Design review of an antibody Fv against ammonia monooxygenase

The target was ammonia monooxygenase from Gammaproteobacteria: MAKVEKLRGNSIKHETFIVECPGCKTLHQIWTTGPVKWSFNGDYERPTFSPSLFVNPDGSNPTVPKCHSFIRNGIWEFLSDCTHELAGQKVPMIEVE

The starting Fv, numbered sequentially along each chain, was: VH: EVQLVESGGGLVQPKGSLKLSCAASGFWFRYMYMNWVRQAPGKGLEWVARIKDKQNGYVTYYADSVKDRFTISRDDSQSMLYLQMNNLKTEDTAMYYCVRTNKEYWGQGTSVTVSS VL: DIQMTQSPASLSASVGETVTITCRASGNIDNDLAWFQQKQGKSPQLLVYNADILDDGVPSRFSGSGSGTQYSLKINSLQPEDFGSYYCQHDDNGSLTFGGGTKLEIK

The predicted pose of the binder on its target:
């Protein structure tokens, strides 16, 4: 089952994928085109995105955790500097409902 | 495969009520804005209502033509969207579509006919 | 609220011709504009979003352009399957606004 969705529609200016983060309990957007971009292995069931993802890296948004991770072969690899409960853990990515 | 399947349409008399449903699958429904859009026979598209996701407070918006008569709601645990339609008028006759919009998908529609 | 004025309301053209449909917004919409095709008896289908991005699977003879308040959908080398109705749409994060539609008839 797929673990990412490619987005379409208004407000999508760059090729964009979404994933559900079990640590932040929300969706993260990942761009594969544009001035800031990630590479994607094209595998919707075992996705790899490179380099790491770093959401809210300076903590300036108090409504979300800091979330620093790798996505490799369909696995979240959360780094220890995350401020959510999965810090330092590896967990399977959540399938599209 | 994103799917949106509407149901609950039918024939109803003026001043009557009807509740439409939309079953969603193939996407994370609970994070998406959902809408109803209608199209009267031979006419253009008219937006009816929107409900935002939980993170945005489930805020609702309505077209002036339906305000205070229609109520949009959602059940994220069952991935269902609803439209409660009260005090129906002949001008509410249309095909009603379930639409995901903060990223775009449309259902096939359910027909509502209001006539005496 | 933003109003969308779409023109023409109807259009007849022959197979192989090029046609252009326009949509004017009452204020700047920053390319937050989509184009839909609706064939008779079917739900609308997305063609173009963000003013100029073709949805996956849409033939390259379709293209969108424009900025600010003026937007266009161009169909090169019309095919028989292109007849139907076309709508522009703007989403202001609260409500949706549709243009009045263009009925394209093939001669």
């Amino acid at each position: 089952m797929a673990k990412v969705e490619k987005l379409r529609g208004n407000s999508i200016k760059h090729e964009t994928f979404i994933v559900e983060c079990p640590g932040c309990k929300t969706l993260h957007q990942i761009w594969t085109t544009g001035p800031v971009k990630w590479s994607f292995n094209g595998d919707y069931e075992r996705p790899t995105f490179s380099p790491s993802l770093f959401v809210n890296p300076d903590g300036s948004n108090p409504t979300v955790p800091k979330c620093h991770s790798f996505i490799r072969n369909g696995i979240w690899e959360f780094l220890s500097d995350c401020t959510h409960e999965l810090a330092g853990q590896k967990v399977p990515m959540i399938e599209v409902e | 495969e994103v799917q949106l399947v509407e149901s609950g349409g039918g024939l109803v008399q003026p001043k009557g009520s009807l509740k439409l449903s939309c079953a969603a699958s193939g996407f994370w429904f609970r994070y998406m804005y959902m809408n109803w859009v209608r199209q009267a026979p031979g006419k253009g598209l008219e937006w009816v209502a929107r409900i935002k996701d939980k993170q945005n407070g489930y805020v609702t918006y309505y077209a002036d033509s339906v305000k205070d008569r229609f109520t949009i709601s959602r059940d994220d645990s069952q991935s269902m969207l609803y439209l409660q339609m009260n005090n129906l008028k002949t001008e509410d006759t249309a095909m009603y579509y379930c639409v995901r919009t903060n990223k775009e998908y449309w259902g096939q529609g359910t027909s509502v006919t209001v006539s005496s | 609220d933003i109003q969308m004025t779409q023109s023409p309301a109807s259009l007849s053209a022959s197979v192989g011709e090029t046609v252009t449909i326009t949509c004017r917004a009452s204020g700047n919409i920053d390319n937050d504009l989509a184009w839909f095709q609706q064939k008779q008896g079917k739900s609308p289908q997305l063609l173009v979003y963000n003013a100029d991005i073709l949805d996956d699977g849409v033939p390259s003879r379709f293209s969108g352009s424009g900025s600010g308040t003026q937007y266009s959908l161009k169909i090169n080398s019309l095919q028989p399957e292109d007849f139907g109705s076309y709508y522009c749409q703007h989403d202001d994060n609260g409500s949706l606004t549709f243009g009045g539609g263009t009925k394209l008839e093939i001669k």

All structures were computer models, and every effect on binding was predicted from them rather than measured.

Trial 1 combined VH Tyr33Trp + VH Asn102Tyr + VL Asp32Asn. Neither VH residue had a steady target contact, while VL Asp32 grazed target Asn10 and Ser11. Introducing these changes was predicted to lower binding sharply. The variant had no reliable pose, so its contacts could not explain the loss.

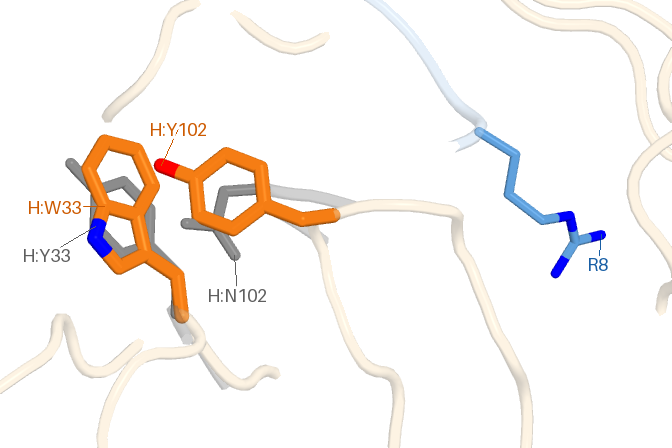
VH Asn102Tyr and Tyr33Trp are overlaid on the earlier pose near target Arg8, with old side chains gray, new ones orange and target residues blue. Each close-up shows one of several predicted models, with close polar atoms joined by dashes; the text goes by what most predictions agree on, which may be fewer bonds.

Trial 2 made VH Thr101Gln + VH Asn102Tyr, at CDR-H3 positions without steady target contacts. The predicted interface became stronger, and this variant became the current lead. VH Tyr102 packed against target Leu7 and Gly9, while VH Gln101 found no partner. Nearby contacts shifted, with VH Tyr105 now hydrogen bonding to target Arg8 and VH Lys103 leaving target Leu7. The new ring probably helped by covering the target loop, though neither change was tested alone.

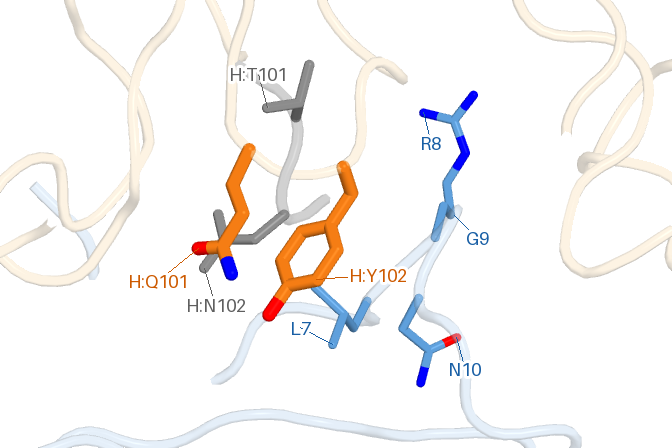
VH Asn102Tyr and Thr101Gln are shown with target Leu7, Arg8, Gly9 and Asn10.

Trial 3 made VH Met32Phe in CDR-H1, where methionine had only brushed target Ile18 and Leu27. Judged against the current lead, it improved predicted binding and was carried forward. The phenylalanine rested against target Leu7 and Ile18, suggesting that a broad, rigid ring filled this hydrophobic patch better than a flexible chain.

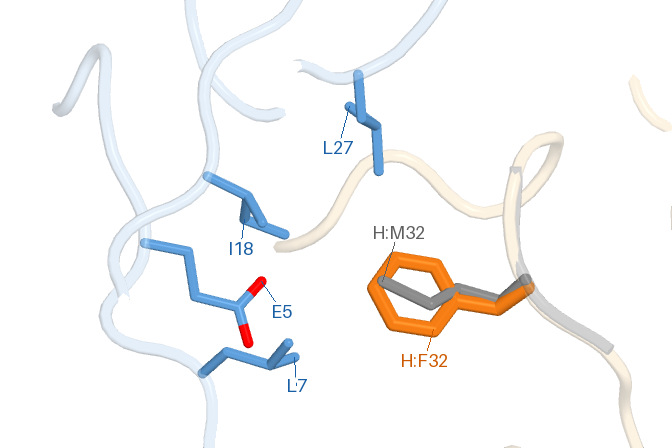
VH Met32Phe is shown with target Glu5, Leu7, Ile18 and Leu27.

Trial 4 made VL Asp92Ser, at a CDR-L3 position with no lasting target contact. The change was predicted to lower binding and was dropped. Serine made no steady contact either. Among several shifts elsewhere, VH Tyr102 lost target Gly9 and VH Lys103 approached the like charge of target Arg8, so any effect was presumably indirect.

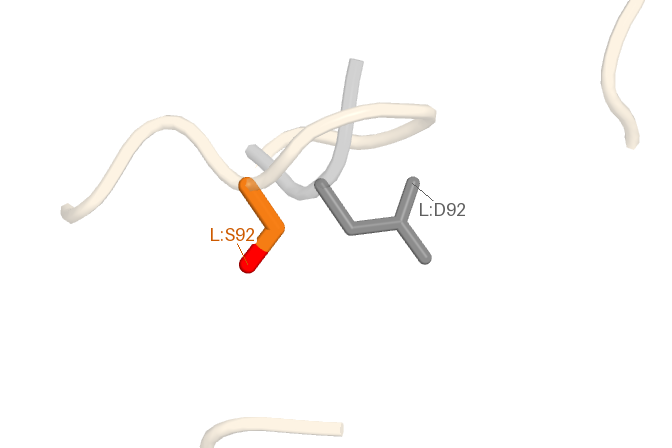
VL Asp92Ser is shown with no target residue close enough to draw.

Trial 5 made VH Phe32Val, replacing the ring that lay against target Leu7 and Ile18. The modelled interface became much weaker, with no dependable pose. Valine is hydrophobic too, but was probably too short to span the patch.

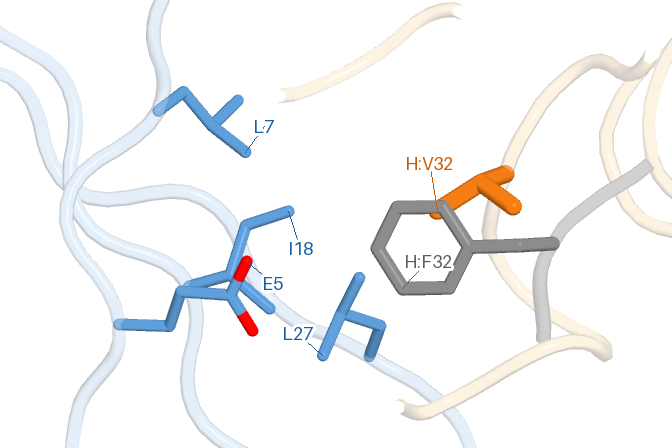
VH Phe32Val is shown with target Glu5, Leu7, Ile18 and Leu27.

Trial 6 paired VH Tyr31Ser + VL Ile53Gln. The CDR-H1 tyrosine had packed against target Glu20, Thr26 and Leu27 and hydrogen bonded to Glu20 and the Lys25 backbone. The CDR-L2 isoleucine had only skimmed target Lys13. Against the current lead, predicted binding was greatly diminished, and the Fv could not be placed reliably. Losing the tyrosine's contacts seemed the likelier cause, although the changes were not separated.

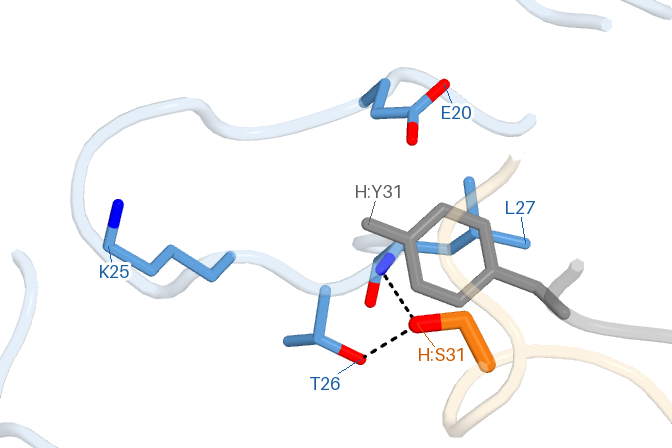
VH Tyr31Ser is shown with target Glu20, Lys25, Thr26 and Leu27.

Trial 7 paired VH Trp28Lys + VL Tyr49Ser. The CDR-H1 tryptophan had nestled among target Ile18, Val19, Glu20, Leu27, Glu95, Val96 and Glu97, with hydrogen bonds to Glu20 and the Glu95 backbone. The framework tyrosine had covered target Gly9 and Asn10. Introducing the pair was predicted to lower binding severely, and no credible pose emerged. Lysine could complement the nearby glutamates, but charge apparently did not make up for the lost aromatic surfaces.

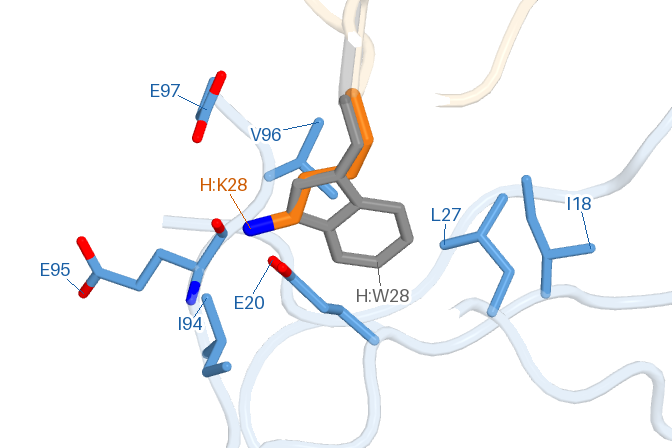
VH Trp28Lys is overlaid on the earlier pose near target Ile18, Glu20, Leu27 and Ile94 through Glu97.

Trial 8 made VH Trp28Phe alone, at that same site between the target's strands and its C-terminal tail. The computed interface became far weaker, and its pose was uncertain. An aromatic ring alone seemed insufficient, probably because phenylalanine lacks both the area of tryptophan and its hydrogen-bonding ring NH.

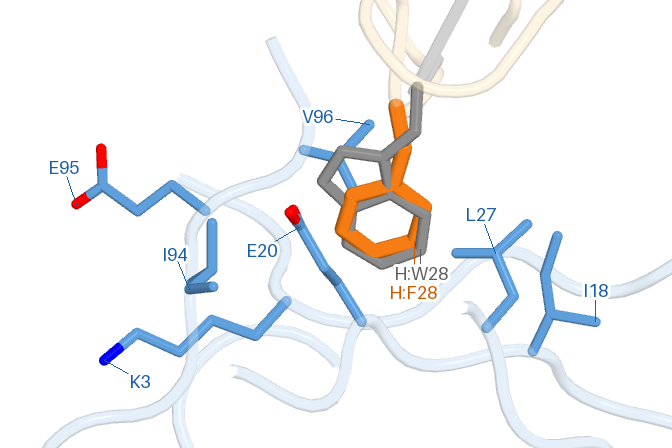
VH Trp28Phe is shown with target Lys3, Ile18, Glu20, Leu27 and Ile94 through Val96.

Trial 9 paired VH Phe27Trp + VH Tyr105Phe. The CDR-H1 phenylalanine had lightly touched target Glu5, Val96 and Glu97, and the CDR-H3 tyrosine had hydrogen bonded to target Arg8. Relative to the current lead, predicted binding was much poorer. VH Trp27 made a main-chain hydrogen bond with target Glu97, but VH Phe105 only grazed target Glu5 and Arg8, and VH Tyr31 lost its bond to target Lys25. The missing hydroxyl, the added bulk in CDR-H1, or both may have been responsible.

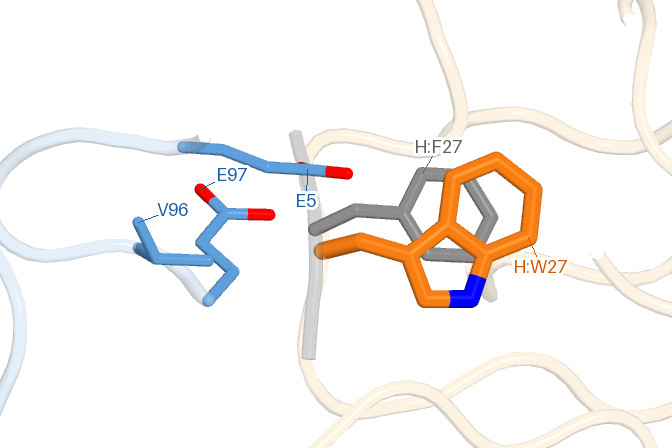
VH Phe27Trp is shown with target Glu5, Val96 and Glu97.

Trial 10 paired VH Gly26Ile + VH Trp28Met. The glycine had shared a backbone hydrogen bond with target Glu97, beside the tryptophan's site. These changes were predicted to lower binding greatly. The isoleucine lost that bond and merely brushed target Val96. The methionine still met target Ile18, Glu20, Leu27 and Val96 but made no hydrogen bonds, and VH Arg30 lost its salt bridge to target Glu97. Together the changes appeared to loosen the hold on the target's tail.

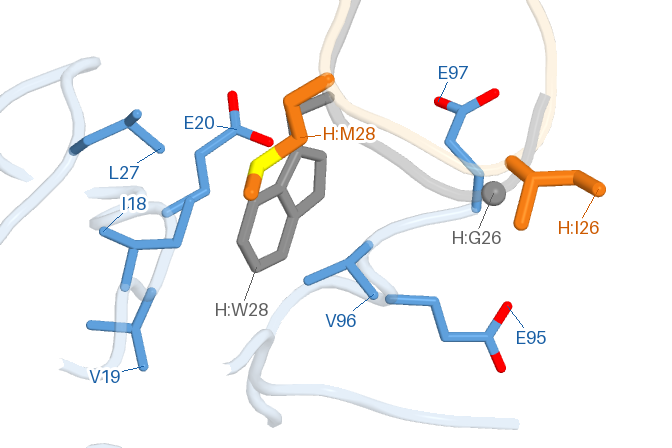
VH Trp28Met and Gly26Ile are shown with target Ile18 through Glu20, Leu27 and Glu95 through Glu97.

Trial 11 made VH Tyr31Asn, replacing the residue that bridged target Glu20 and the strand from Lys25 to Leu27. The predicted interface became far weaker, without a trustworthy pose. Asparagine can form hydrogen bonds, but likely lacked the reach and flat packing surface needed here.

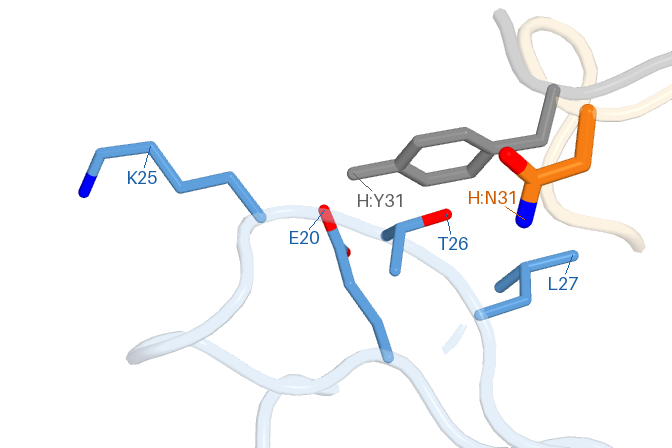
VH Tyr31Asn is overlaid on the earlier pose near target Glu20, Lys25, Thr26 and Leu27.

Trial 12 paired VH Phe27Trp + VH Trp28Gln, altering both a light contact and an extensive one along the target's tail. Judged against the current lead, the pair greatly diminished predicted binding and left the pose unresolved. A tryptophan one position earlier apparently could not stand in for VH Trp28.

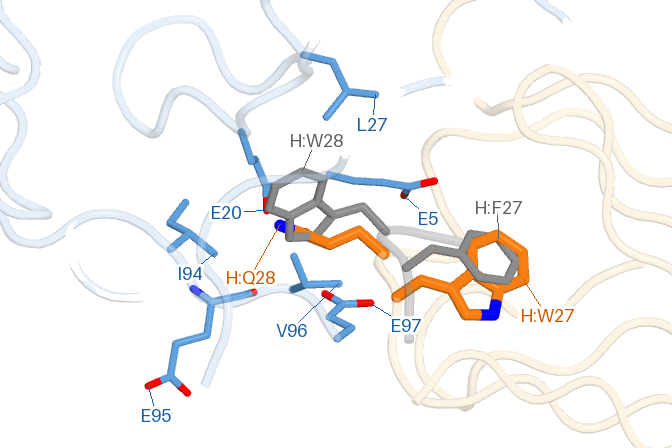
VH Trp28Gln and Phe27Trp are overlaid on the earlier pose near target Glu5, Glu20, Leu27 and Ile94 through Glu97.

Trial 13 combined VH Phe29His + VH Phe32Tyr + VL Asp56Ser. The old residues had, respectively, grazed target Glu97, packed against target Leu7 and Ile18, and formed a salt bridge with target Lys6. Introducing the set was predicted to lower binding steeply, and no reliable pose was found. A hydroxyl in the hydrophobic patch, a disturbed CDR-H1 or the lost charge pair could each have contributed.

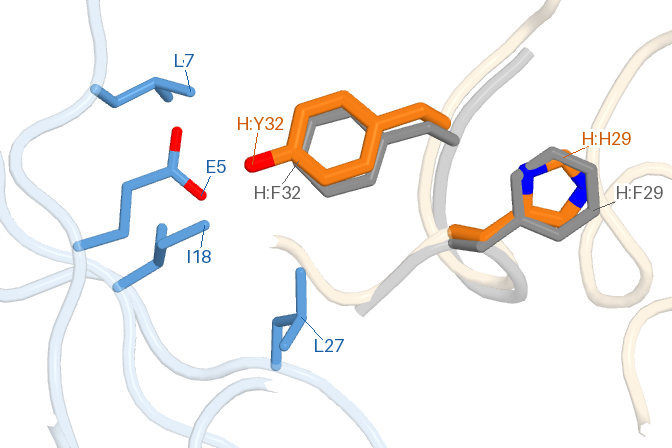
VH Phe32Tyr and Phe29His are overlaid on the earlier pose near target Glu5, Leu7, Ile18 and Leu27.

Trial 14 combined VH Tyr31Trp + VH Phe32Leu + VL Asp55Tyr. The VH rings had lain against the target's strands and its Leu7, while the CDR-L2 aspartate had formed a salt bridge with target Arg8. The modelled interface became much weaker, with no settled pose. Reshaped packing and the loss of an acidic partner were both plausible causes.

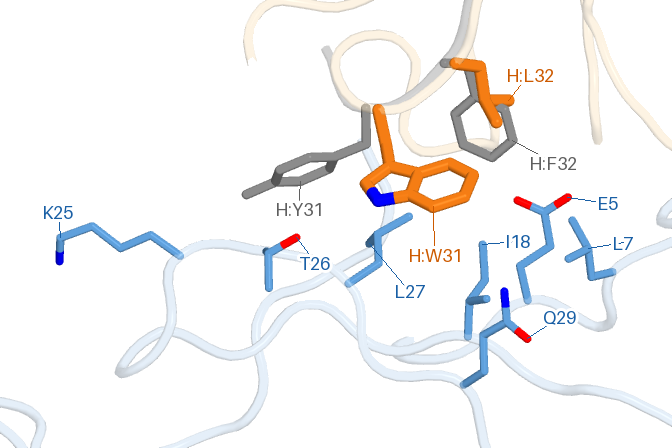
VH Tyr31Trp and Phe32Leu are overlaid on the earlier pose near target residues including Leu7, Ile18, Thr26 and Leu27.

Trial 15 combined VH Gly57Asn + VH Lys103Leu + VL Asp32Asn, in CDR-H2, CDR-H3 and CDR-L1. None of the old residues contacted the target steadily. Against the current lead, the set improved predicted binding and was carried forward. Only VL Asn32 gained direct contact, packing against and hydrogen bonding to target Asn10. Its amide, which can both donate and accept hydrogen bonds, may have suited that partner, but the VH changes could also have helped. With VH Tyr102 and VL Asn32 now both accommodated, VH Tyr33Trp became the main suspect in trial 1.

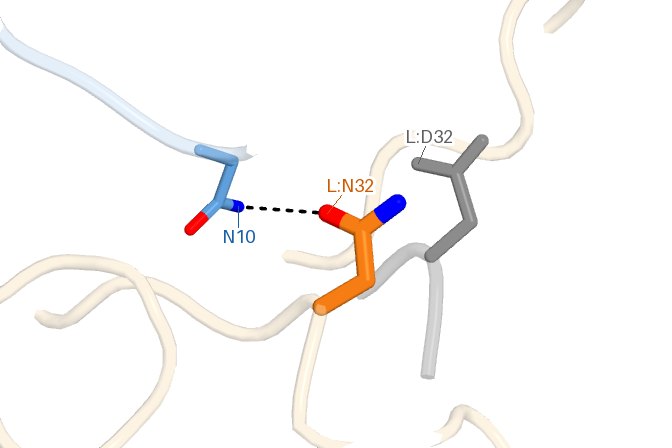
VL Asp32Asn is shown with target Asn10.

Trial 16 made VL Gly94Thr, at a CDR-L3 position without a steady target contact. It was predicted to leave binding about the same and was not adopted. Threonine also stayed clear of the target, which probably explained the neutral result.

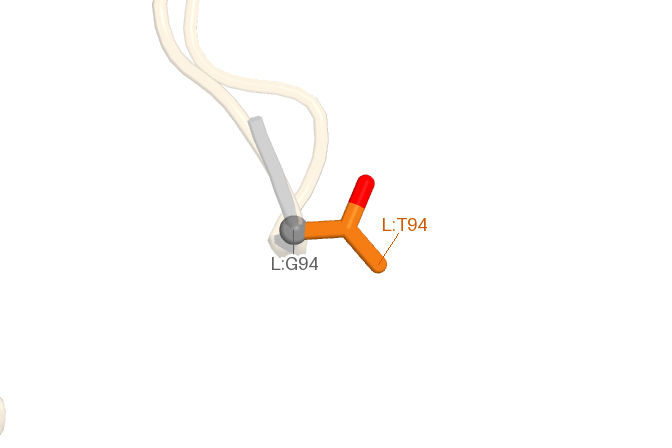
VL Gly94Thr is shown with no target residue near enough to draw.

Trial 17 combined VH Tyr31Ser + VH Arg100His + VL Asp55Tyr. The tyrosine had engaged target Glu20 and Lys25 through Leu27, and the arginine and aspartate had formed salt bridges with target Glu5 and Arg8, respectively. The computed interface became far weaker and had no convincing pose. Removing contacts at separate sites likely added up, though each share was unknown.

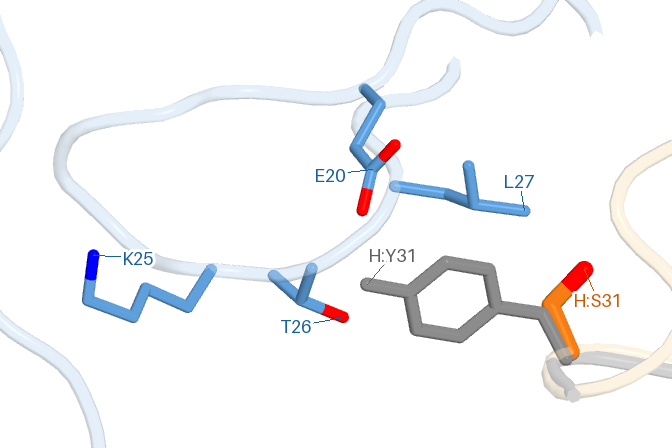
VH Tyr31Ser is overlaid on the earlier pose near target Glu20, Lys25, Thr26 and Leu27.

Trial 18 paired VL Tyr49Glu + VL Asn50Tyr. The tyrosine had lain along target Arg8, Gly9 and Asn10. The CDR-L2 asparagine had hydrogen bonded to the backbone of target Ser11 and Ile12 and, through its own backbone, to Asn10. Compared with the current lead, the pair diminished predicted binding and was dropped. VL Glu49 bonded to the backbone of target Asn10 and Ser11, but VL Tyr50 only packed against Ser11. Among other shifts, VH Phe32 lost target Leu7 and VH Tyr105 lost its bond to target Arg8. The new contacts apparently did not repay those given up.

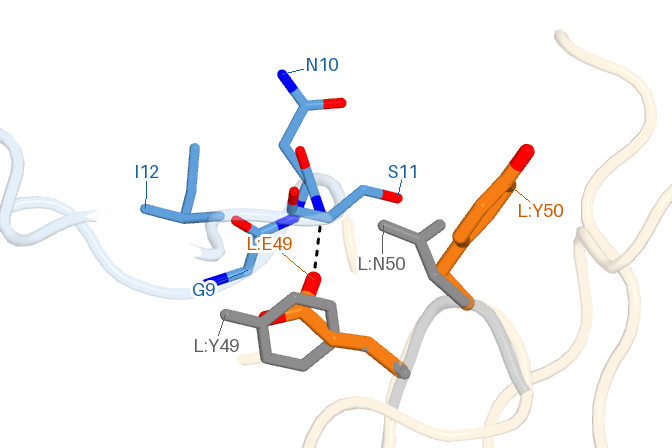
VL Tyr49Glu and Asn50Tyr are shown near target Gly9 through Ile12, with the old binder overlaid on the new pose.

The best design came from trial 15 and was predicted to bind far better than the start. It carried VH Met32Phe + VH Gly57Asn + VH Thr101Gln + VH Asn102Tyr + VH Lys103Leu + VL Asp32Asn.

Its sequence was: VH: EVQLVESGGGLVQPKGSLKLSCAASGFWFRYFYMNWVRQAPGKGLEWVARIKDKQNNYVTYYADSVKDRFTISRDDSQSMLYLQMNNLKTEDTAMYYCVRQYLEYWGQGTSVTVSS VL: DIQMTQSPASLSASVGETVTITCRASGNIDNNLAWFQQKQGKSPQLLVYNADILDDGVPSRFSGSGSGTQYSLKINSLQPEDFGSYYCQHDDNGSLTFGGGTKLEIK

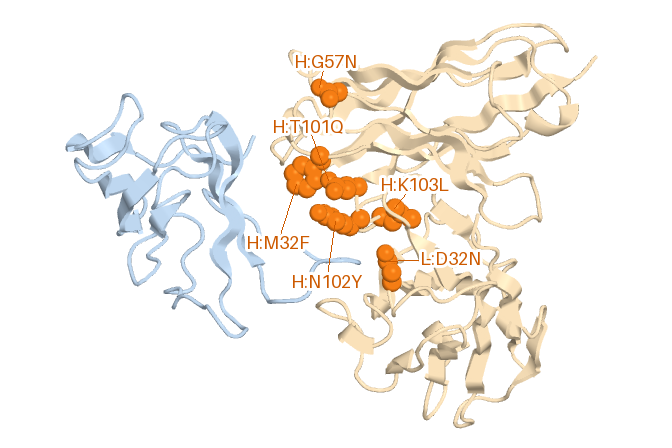
The final complex is shown with the target pale blue, the binder pale orange and side chains that differ from the start as orange spheres.

The predictions favored an aromatic CDR-H1 against the target's strands and tail. That meant tryptophan at VH 28 and tyrosine at VH 31, each combining packing with hydrogen bonds, and phenylalanine at VH 32 over target Leu7 and Ile18. Single changes supported each of these choices.

The other preferences rested on modelled contacts and combined changes. Along the target loop from Arg8 to Ile12, the predictions favored tyrosines at VH 102, VH 105 and VL 49, with hydrogen-bonding asparagines at VL 32 and VL 50. The best model also kept VH Gly26 against the backbone of target Glu97, and it matched charges: VH Arg30 with target Glu20 and Glu97, VH Arg100 with target Glu5, VL Asp55 with target Arg8, and VL Asp56 with target Lys6. The predictions argued most clearly against smaller side chains at VH 28, 31 and 32, and more tentatively against breaking salt bridges or placing tryptophan at VH 27 or 33. Neither change in CDR-L3 offered a predicted gain.